# Changing a minibinder against an Enterococcus Spx/MgsR protein

Our target is an Enterococcus protein of the Spx/MgsR family, regulators that bind RNA polymerase. The site we are looking at combines helical surface with neighbouring loops.

Here is the target: MQNILFSVAGNKSCTEVSKWLTNHDIPFIERRISTASPLKSKELFNLLSISQNGFEDIIKRNITHIKINEKDVSIEDLTTNELVSIIINNPAIFKTPILTTSDKILTGFKINELEDFFAKNKNDSNA

And here is our starting binder, 64 residues long: NRLADIVDKYYKKVTEKNKDFDEEEIFDLLEKEIKEAIKTGNFTDDEKEIILLYLKVGRKFGIR

Computed backbone of the complex, before any changes:
């Protein structure tokens, strides 16, 4: 079981989540996404596959149009493949921080939701 | 994305040939055909995983 934190630079929520996980001794891998190290298609397909609502969980809700070649294009006019190809190159589109476990995803969340997220996964290892 | 285009192509073919199938039946057939295609094709293990992930996403949310 591996926790992955998808983050962007200069985002205070991402920093707070990273600190929270560290302070609670929760091991994780931080996957920093940027224009120099963009989200890969495989990573996005995996996020979609474990999400409850697909793109609605991953893309900021107010993003209805994407600028392509200085023109605004409606997301509704794009196929899934076209949309994936475009958004992986624009880290600002994602609801970072995005926290994943093996089969769960948490996006668009505040720090206080982390306690509930891990409390529900509490292991009872006592004999 | 070349790998997603492969799945989309098979999806289109399967849906056109089986217009009476519901989505569950379409994806069952699509999965069978895709798994056979990647078994006999020249794909890396990573590429096979991407194709299967795209198929899983398509089954869950639809291909558009």
């Amino acid at each position: 079981m591996q926790n992955i934190l998808f983050s962007v630079a200069g985002n205070k929520s991402c920093t707070e989540v990273s600190k929270w996980l560290t302070n609670h001794d929760i091991p994780f891998i931080e996957r920093r996404i940027s224009t120099a190290s963009p989200l890969k298609s495989k990573e996005l397909f995996n996020l979609l596959s474990i999400s409850q609502n697909g793109f609605e969980d991953i893309i900021k809700r107010n993003i209805t149009h994407i600028k392509i070649n200085e023109k605004d294009v409606s997301i509704e006019d794009l196929t899934t493949n076209e949309l994936v190809s475009i958004i992986i190159n624009n880290p600002a589109i994602f609801k970072t921080p995005i926290l994943t476990t093996s089969d769960k995803i948490l996006t668009g969340f505040k720090i206080n939701e982390l306690e509930d997220f891990f409390a529900k996964n509490k292991n009872d290892s006592n004999a | 994305n070349r790998l997603a285009d492969i799945v989309d192509k098979y999806y289109k073919k399967v849906t056109e040939k089986n217009k009476d199938f519901d989505e569950e039946e379409i994806f069952d057939l699509l999965e069978k055909e895709i798994k056979e295609a990647i078994k006999t094709g020249n794909f890396t293990d990573d590429e096979k995983e991407i194709i299967l992930l795209y198929l899983k996403v398509g089954r869950k949310f639809g291909i558009r």

Every structure and outcome here is computed, and none has been checked by experiment.

The binder's third helix runs past target K42, F45 and S49 toward the loop at Q52, while its first helix meets target N81. A script chooses the changes, and each candidate is built on and compared with the best design so far, the incumbent. Changed residues always belong to the binder.

## N1->S/D20->G

N1 makes a backbone hydrogen bond to target N81, while D20, in a loop, has no lasting target contact. With these changes installed, we get a predicted equivalent binder, and the incumbent stays. S1 only grazes N81, and binder I50 leaves target F45, apparently at little net cost.

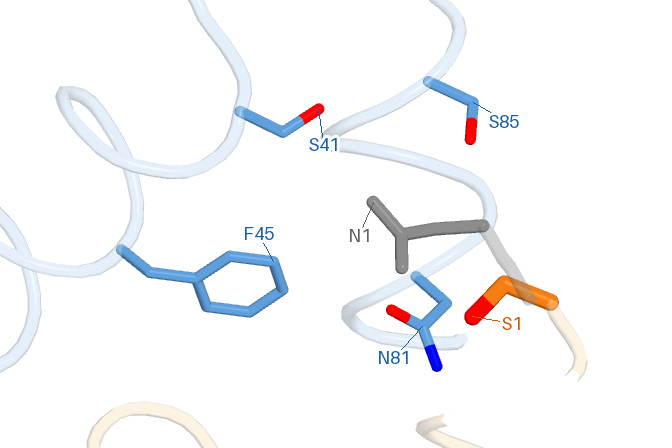
N1->S near target N81 and S85, with the old side chain gray, the new one orange and target residues blue. Here and below, any dashes link polar atoms that lie close in one sampled model; a bond that most other predictions lack is treated as absent in the text.

## A4->L/D5->S

In the first helix, A4 rests against target N81 and D5 hydrogen-bonds to it. For this binder, the pair helps predicted binding, and we carry both forward. S5 keeps the hydrogen bond, while L4 reaches target F45 and V84 as well as N81, although binder I50 leaves F45. Leucine plausibly covers a hydrophobic patch that alanine is too short to reach, but serine may contribute too.

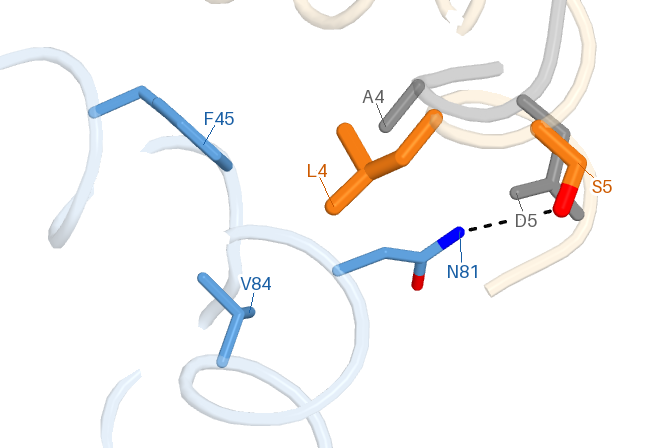
A4->L/D5->S with target F45, N81 and V84.

## D46->Q/F61->L

In the third helix, D46 forms a salt bridge with target K42, and F61 lies against the target loop of Q52, N53 and G54. Predicted binding deteriorates sharply versus the incumbent. No reliable bound arrangement emerges, so we cannot tell whether losing the charge or the ring matters more.

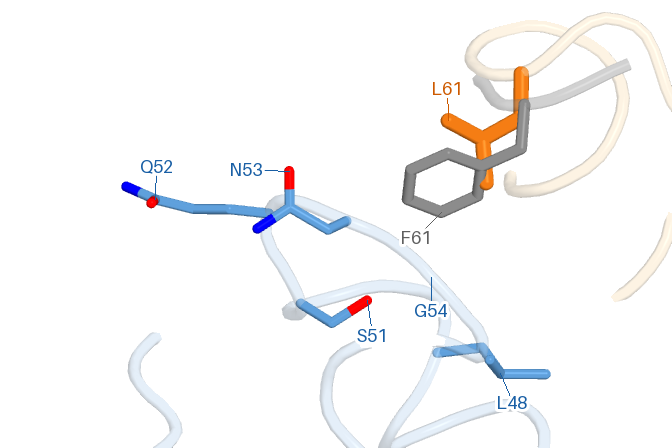
F61->L, overlaid on the earlier pose, with target Q52, N53 and G54.

## D8->Q/I50->T

D8, in the first helix, just brushes target N81, and I50, in the third, leans on target K42. Grafting these changes onto the incumbent loosens its modelled grip. Yet T50 still meets K42, Q8 hydrogen-bonds to N81, and binder N1 gains a bond to target S41. Perhaps polar threonine is a poorer partner for lysine's hydrocarbon stem. Notice that extra hydrogen bonds guarantee nothing.

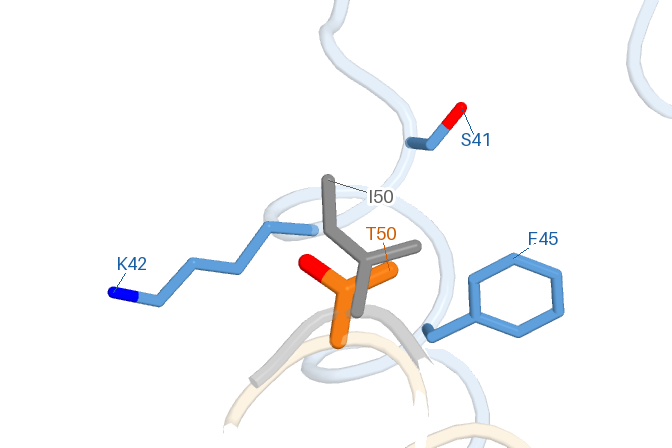
I50->T with target S41, K42 and F45.

## N1->S/T15->K

N1 has its backbone bond to target N81, and T15, in the first helix, makes no regular target contact. Carrying both changes, the candidate is predicted to bind more strongly, and it becomes the incumbent. S1 keeps the backbone bond and K15 finds no steady partner, so the contacts do not explain the gain.

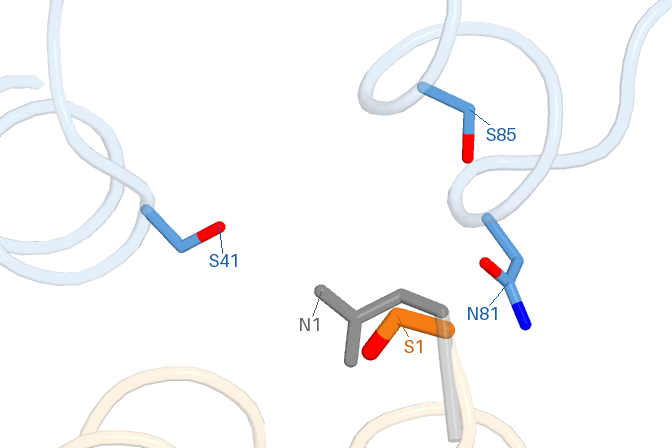
N1->S with target S41, N81 and S85.

## L4->V/K56->R

L4 touches target F45, N81 and V84, while K56, in the third helix, lies against target S49. With this pair installed, the prediction is an inferior binder. V4 misses V84, R56 scarcely meets S49, and target F45 trades its contact with binder V57 for one with I50. Valine's shorter reach is a plausible cause, though arginine may share the blame.

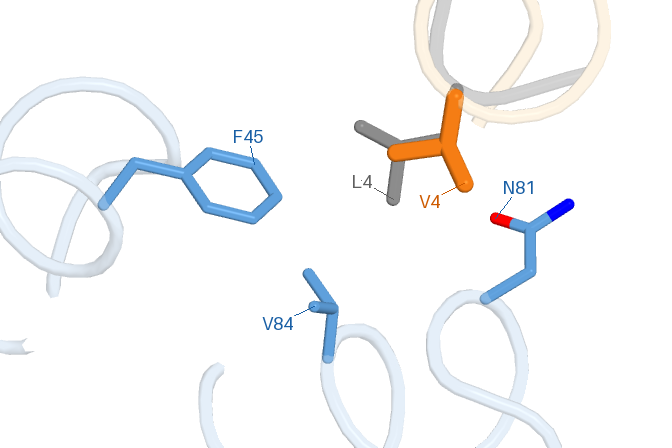
L4->V with target F45, N81 and V84.

## D46->H/F61->M

D46 pairs with target K42, and F61 covers the target's Q52 to G54 loop. These changes greatly hinder computed binding, leaving the binder's placement uncertain. Histidine lacks the negative charge, and methionine, though hydrophobic, lacks a flat face. Either loss could matter.

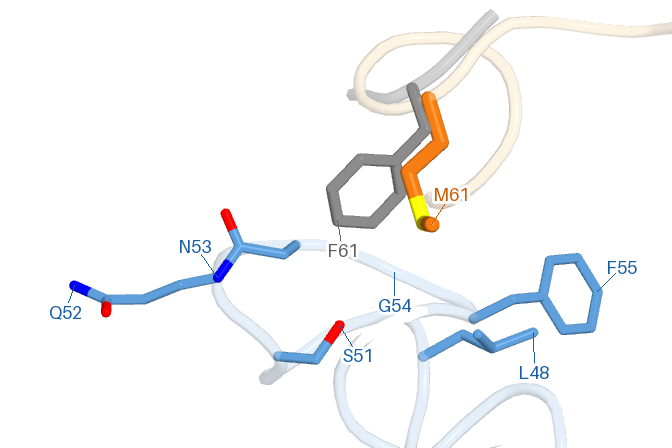
F61->M, overlaid on the earlier pose, with target Q52, N53, G54 and F55.

## L4->F/S5->D

L4 sits against target F45, N81 and V84, and S5 hydrogen-bonds to N81. Modelled binding falls far below the incumbent's. D5 keeps the bond, but F4 loses V84. Binder L53 also leaves target F45, and binder Y54 and R64 lose target T80, with R64 now touching target T79. Such scattered losses suggest that the bulky ring, the restored charge or both shift the whole binder.

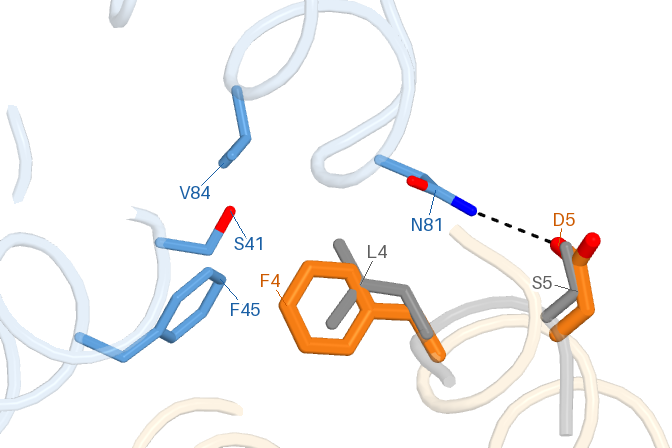
L4->F/S5->D with target F45, N81 and V84.

## S5->N/F61->T

S5 bonds to target N81, while F61 rests on target Q52, N53 and G54. Grafting on this pair greatly loosens the predicted grip, and there is no dependable complex to inspect. Small, branched threonine probably covers the loop poorly, but we cannot separate its effect from asparagine's.

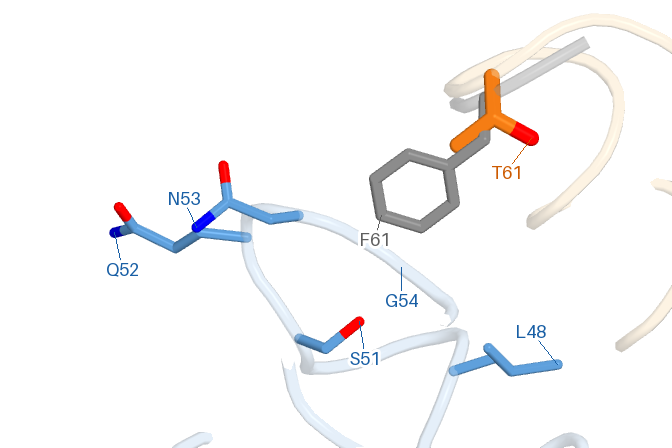
F61->T with target L48, Q52, N53 and G54.

## L4->R/E49->D

L4 occupies the patch around target F45 and V84. E49, in the third helix, lies along target K42 and forms a salt bridge with it. Carrying these changes, the binder is expected to be far weaker, and its position is unresolved. Arginine may put charge on a greasy surface, and aspartate may be too short for the bridge.

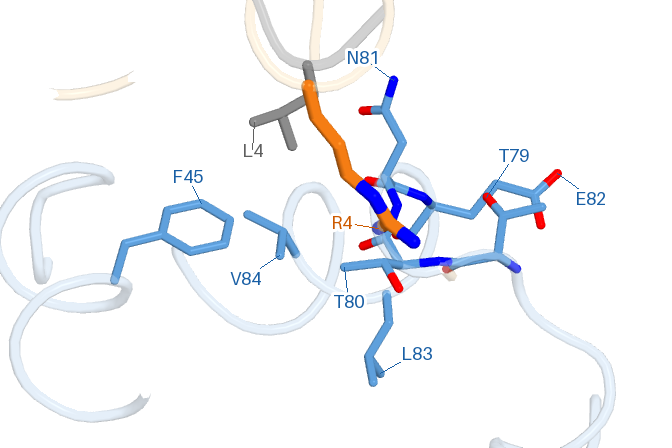
L4->R, overlaid on the earlier pose, with target F45, N81 and V84.

## L4->Y/D46->P

L4 contacts target F45, N81 and V84, and D46 pairs with target K42. With both replaced, we get a far inferior binder in the prediction, without a trustworthy docking. Tyrosine may crowd the patch, while proline removes a charge and could disturb the third helix.

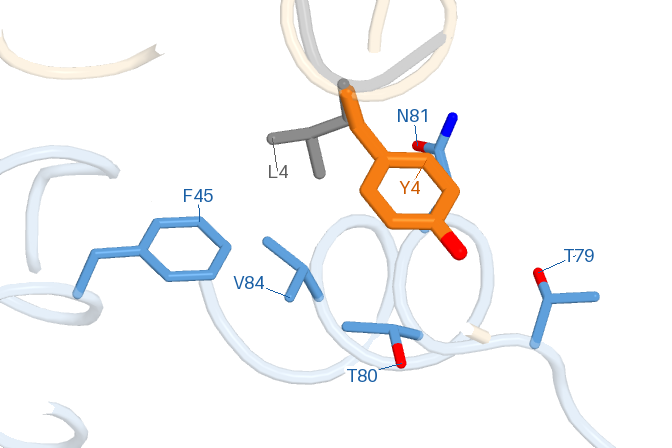
L4->Y, overlaid on the earlier pose, with target F45, T80, N81 and V84.

## I50->L/V57->I

Along the third helix, I50 meets target K42, and V57 nestles among target F45, L48 and S49. For this binder, the pair severely hinders predicted binding. L50 moves to F45, and I57 loses S49. Binder L4, D46 and L53 also lose their links to target V84, K42 and N46, respectively. Both replacements remain hydrophobic, so shape seems to matter here.

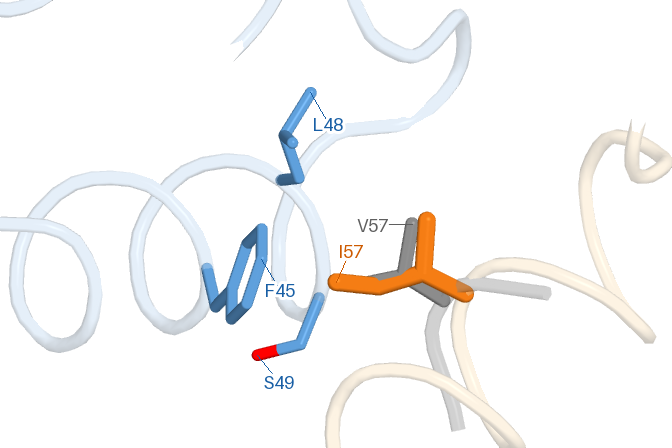
V57->I with target F45, L48 and S49.

## F61->S/R64->M

F61 lies on the target's Q52 to G54 loop, and the terminal R64 bonds backbone to backbone with target T80. Computed binding deteriorates steeply, and no convincing placement appears. Serine gives up the ring's broad surface and methionine gives up arginine's side-chain hydrogen-bond donors, so both are suspects.

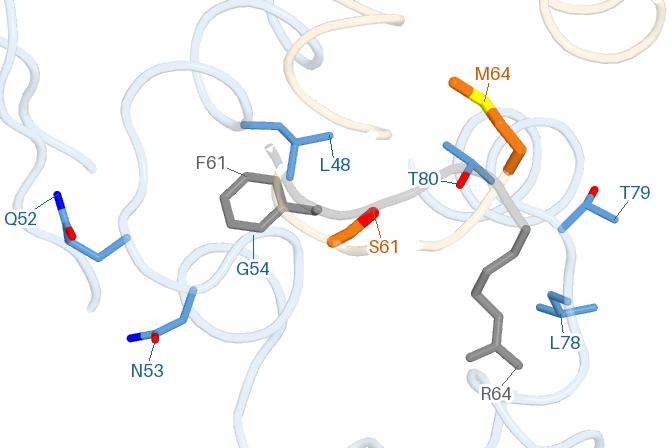
F61->S/R64->M with target Q52, N53, G54, L78 and T80.

## K60->Y/R64->Y

K60, late in the third helix, hydrogen-bonds to the backbone of target S49 and S51, while R64 has its backbone link to target T80. Grafting in the tyrosines leaves the modelled grip much looser and the geometry in doubt. Lysine's flexible, charged tip suits backbone carbonyls, and a stiff ring probably cannot copy it, though Y64 may also contribute.

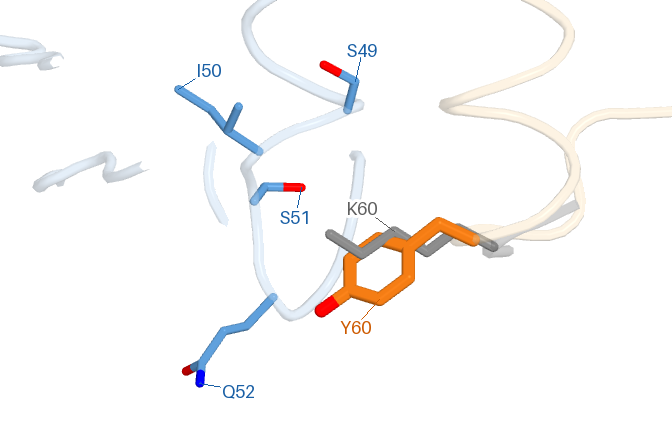
K60->Y, overlaid on the earlier pose, with target S49, I50, S51 and Q52.

## K56->R/F61->R

K56 rests on target S49, and F61 on target Q52, N53 and G54. Carrying both arginines, the candidate is predicted to be a much weaker binder, with no clear bound position. Every replacement we have seen for F61 accompanies this result, which suggests that its ring suits the loop, although it never changes alone.

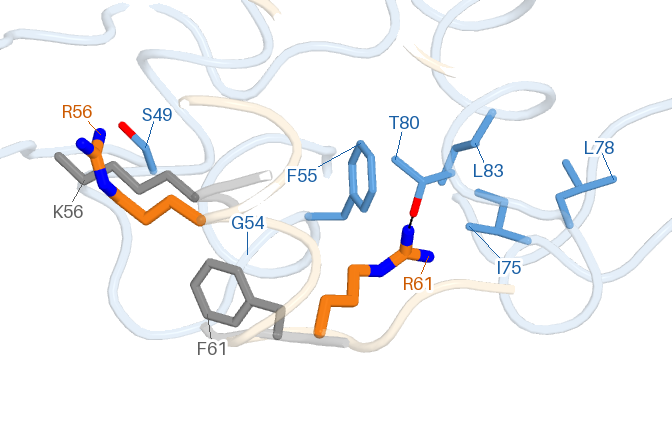
K56->R/F61->R with target S49, G54, F55 and I75.

## E23->H/I50->V

E23, in the second helix, has no persistent target contact, and I50 leans on target K42. With this pair installed, the prediction is a superior binder, our new incumbent. V50 touches target S41 as well as K42, binder D8 gains a hydrogen bond to target N81, and binder R64 settles against target T79. Compact, nonpolar valine may let the helix seat better than threonine or leucine does. H23 finds no steady partner, but removing a negative charge could still count.

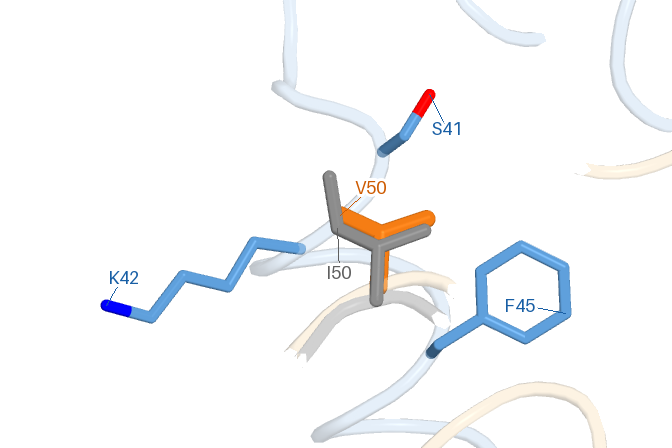
I50->V with target S41, K42 and F45.

## K56->L/R64->K

K56 touches target S49. R64 now hydrogen-bonds to the backbone of target I75 and L78, rests on target T79 and holds target T80 through its own backbone. These changes greatly hinder expected binding. Without a credible model of the complex, contacts cannot tell us which is responsible.

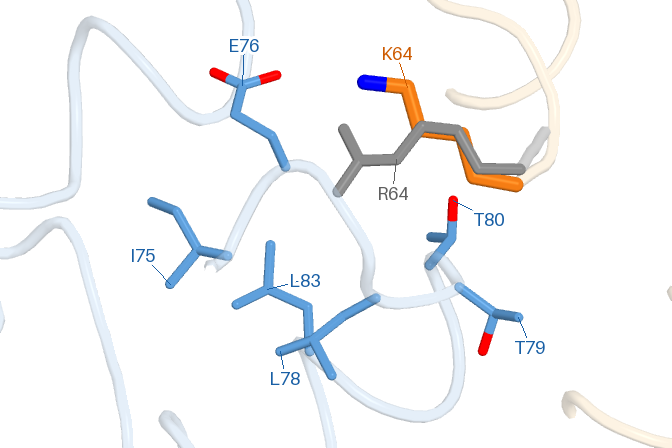
R64->K, overlaid on the earlier pose, with target I75, L78, T79 and T80.

## E33->R/K56->L

E33, in the second helix, makes no sustained target contact, while K56 lies against target S49. Predicted binding drops far below the incumbent's, and the binder cannot be placed reliably. Leucine at 56 is shared with the previous candidate, making it the likelier cause. Perhaps this spot beside a serine needs a slender chain with a polar tip.

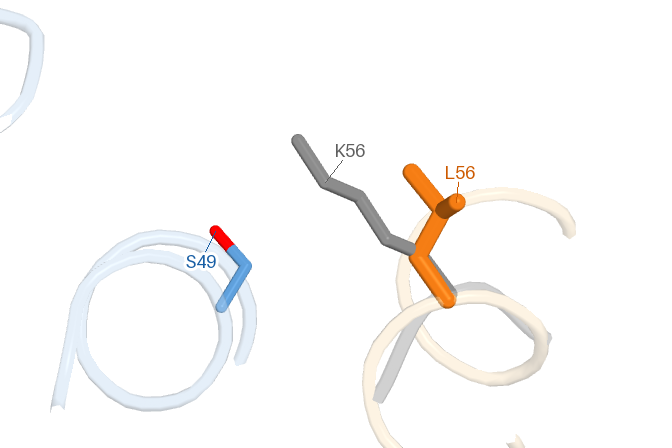
K56->L, overlaid on the earlier pose, with target S49.

## D46->E/R64->K

D46 bridges to target K42, and R64 engages target I75, L78, T79 and T80. Grafting on these changes leaves the computed grip about the same, so the incumbent stays. E46 only skims target K40 and K42. K64 keeps the T79 and T80 contacts and bonds to the backbone of target E76, while binder S1 gains a backbone bond to target S85. The bridge from position 46 thus seems dispensable here, and the tolerance of K64 strengthens our suspicion of leucine at 56.

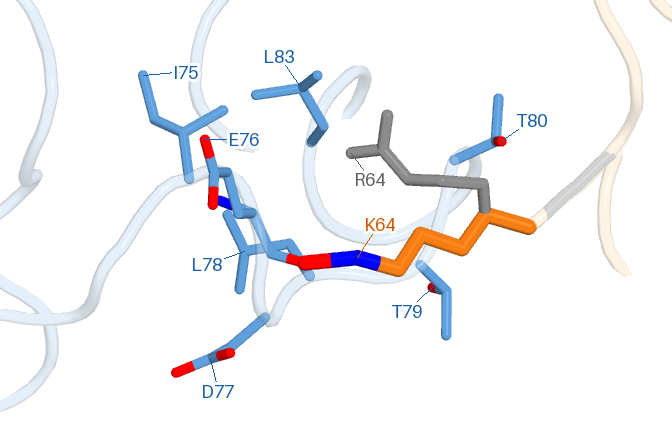
R64->K with target I75, E76, L78, T79 and T80.

## The design with N1->S/A4->L/D5->S/T15->K/E23->H/I50->V

Our best design overall is the incumbent established by E23->H/I50->V. Its predicted binding is far better than the starting design's, and its interface is modelled with confidence.

Here is its sequence: SRLLSIVDKYYKKVKEKNKDFDHEEIFDLLEKEIKEAIKTGNFTDDEKEVILLYLKVGRKFGIR

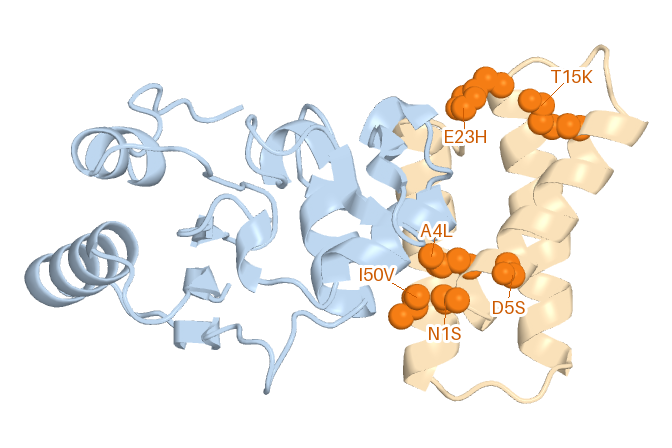
The whole final complex, with the target pale blue, the binder pale orange and side chains that differ from the start as orange spheres.

So what does this target want? Because changes come in pairs, each preference is an inference. In the binder's first helix, the predictions favor leucine at 4, spanning target F45 and V84, with serine at 5 and aspartate at 8 hydrogen-bonding to target N81.

Along the third helix, they favor acidic side chains at 46 and 49 near target K42, a compact valine at 50, and L53, Y54 and V57 around target F45. Farther on, they favor lysine at 56 against target S49, lysine at 60 for the target backbone, and phenylalanine at 61 across the target's Q52 to G54 loop. Position 64 appears to accept arginine or lysine, both able to donate hydrogen bonds to backbone carbonyls.

The predictions disfavor candidates with shorter, aromatic or charged residues at 4, replacements for K56, K60 or F61, or leucine at 50 together with isoleucine at 57. They point to hydrophobic side chains of closely matched size and shape, flanked by flexible polar ones that reach the target's loops.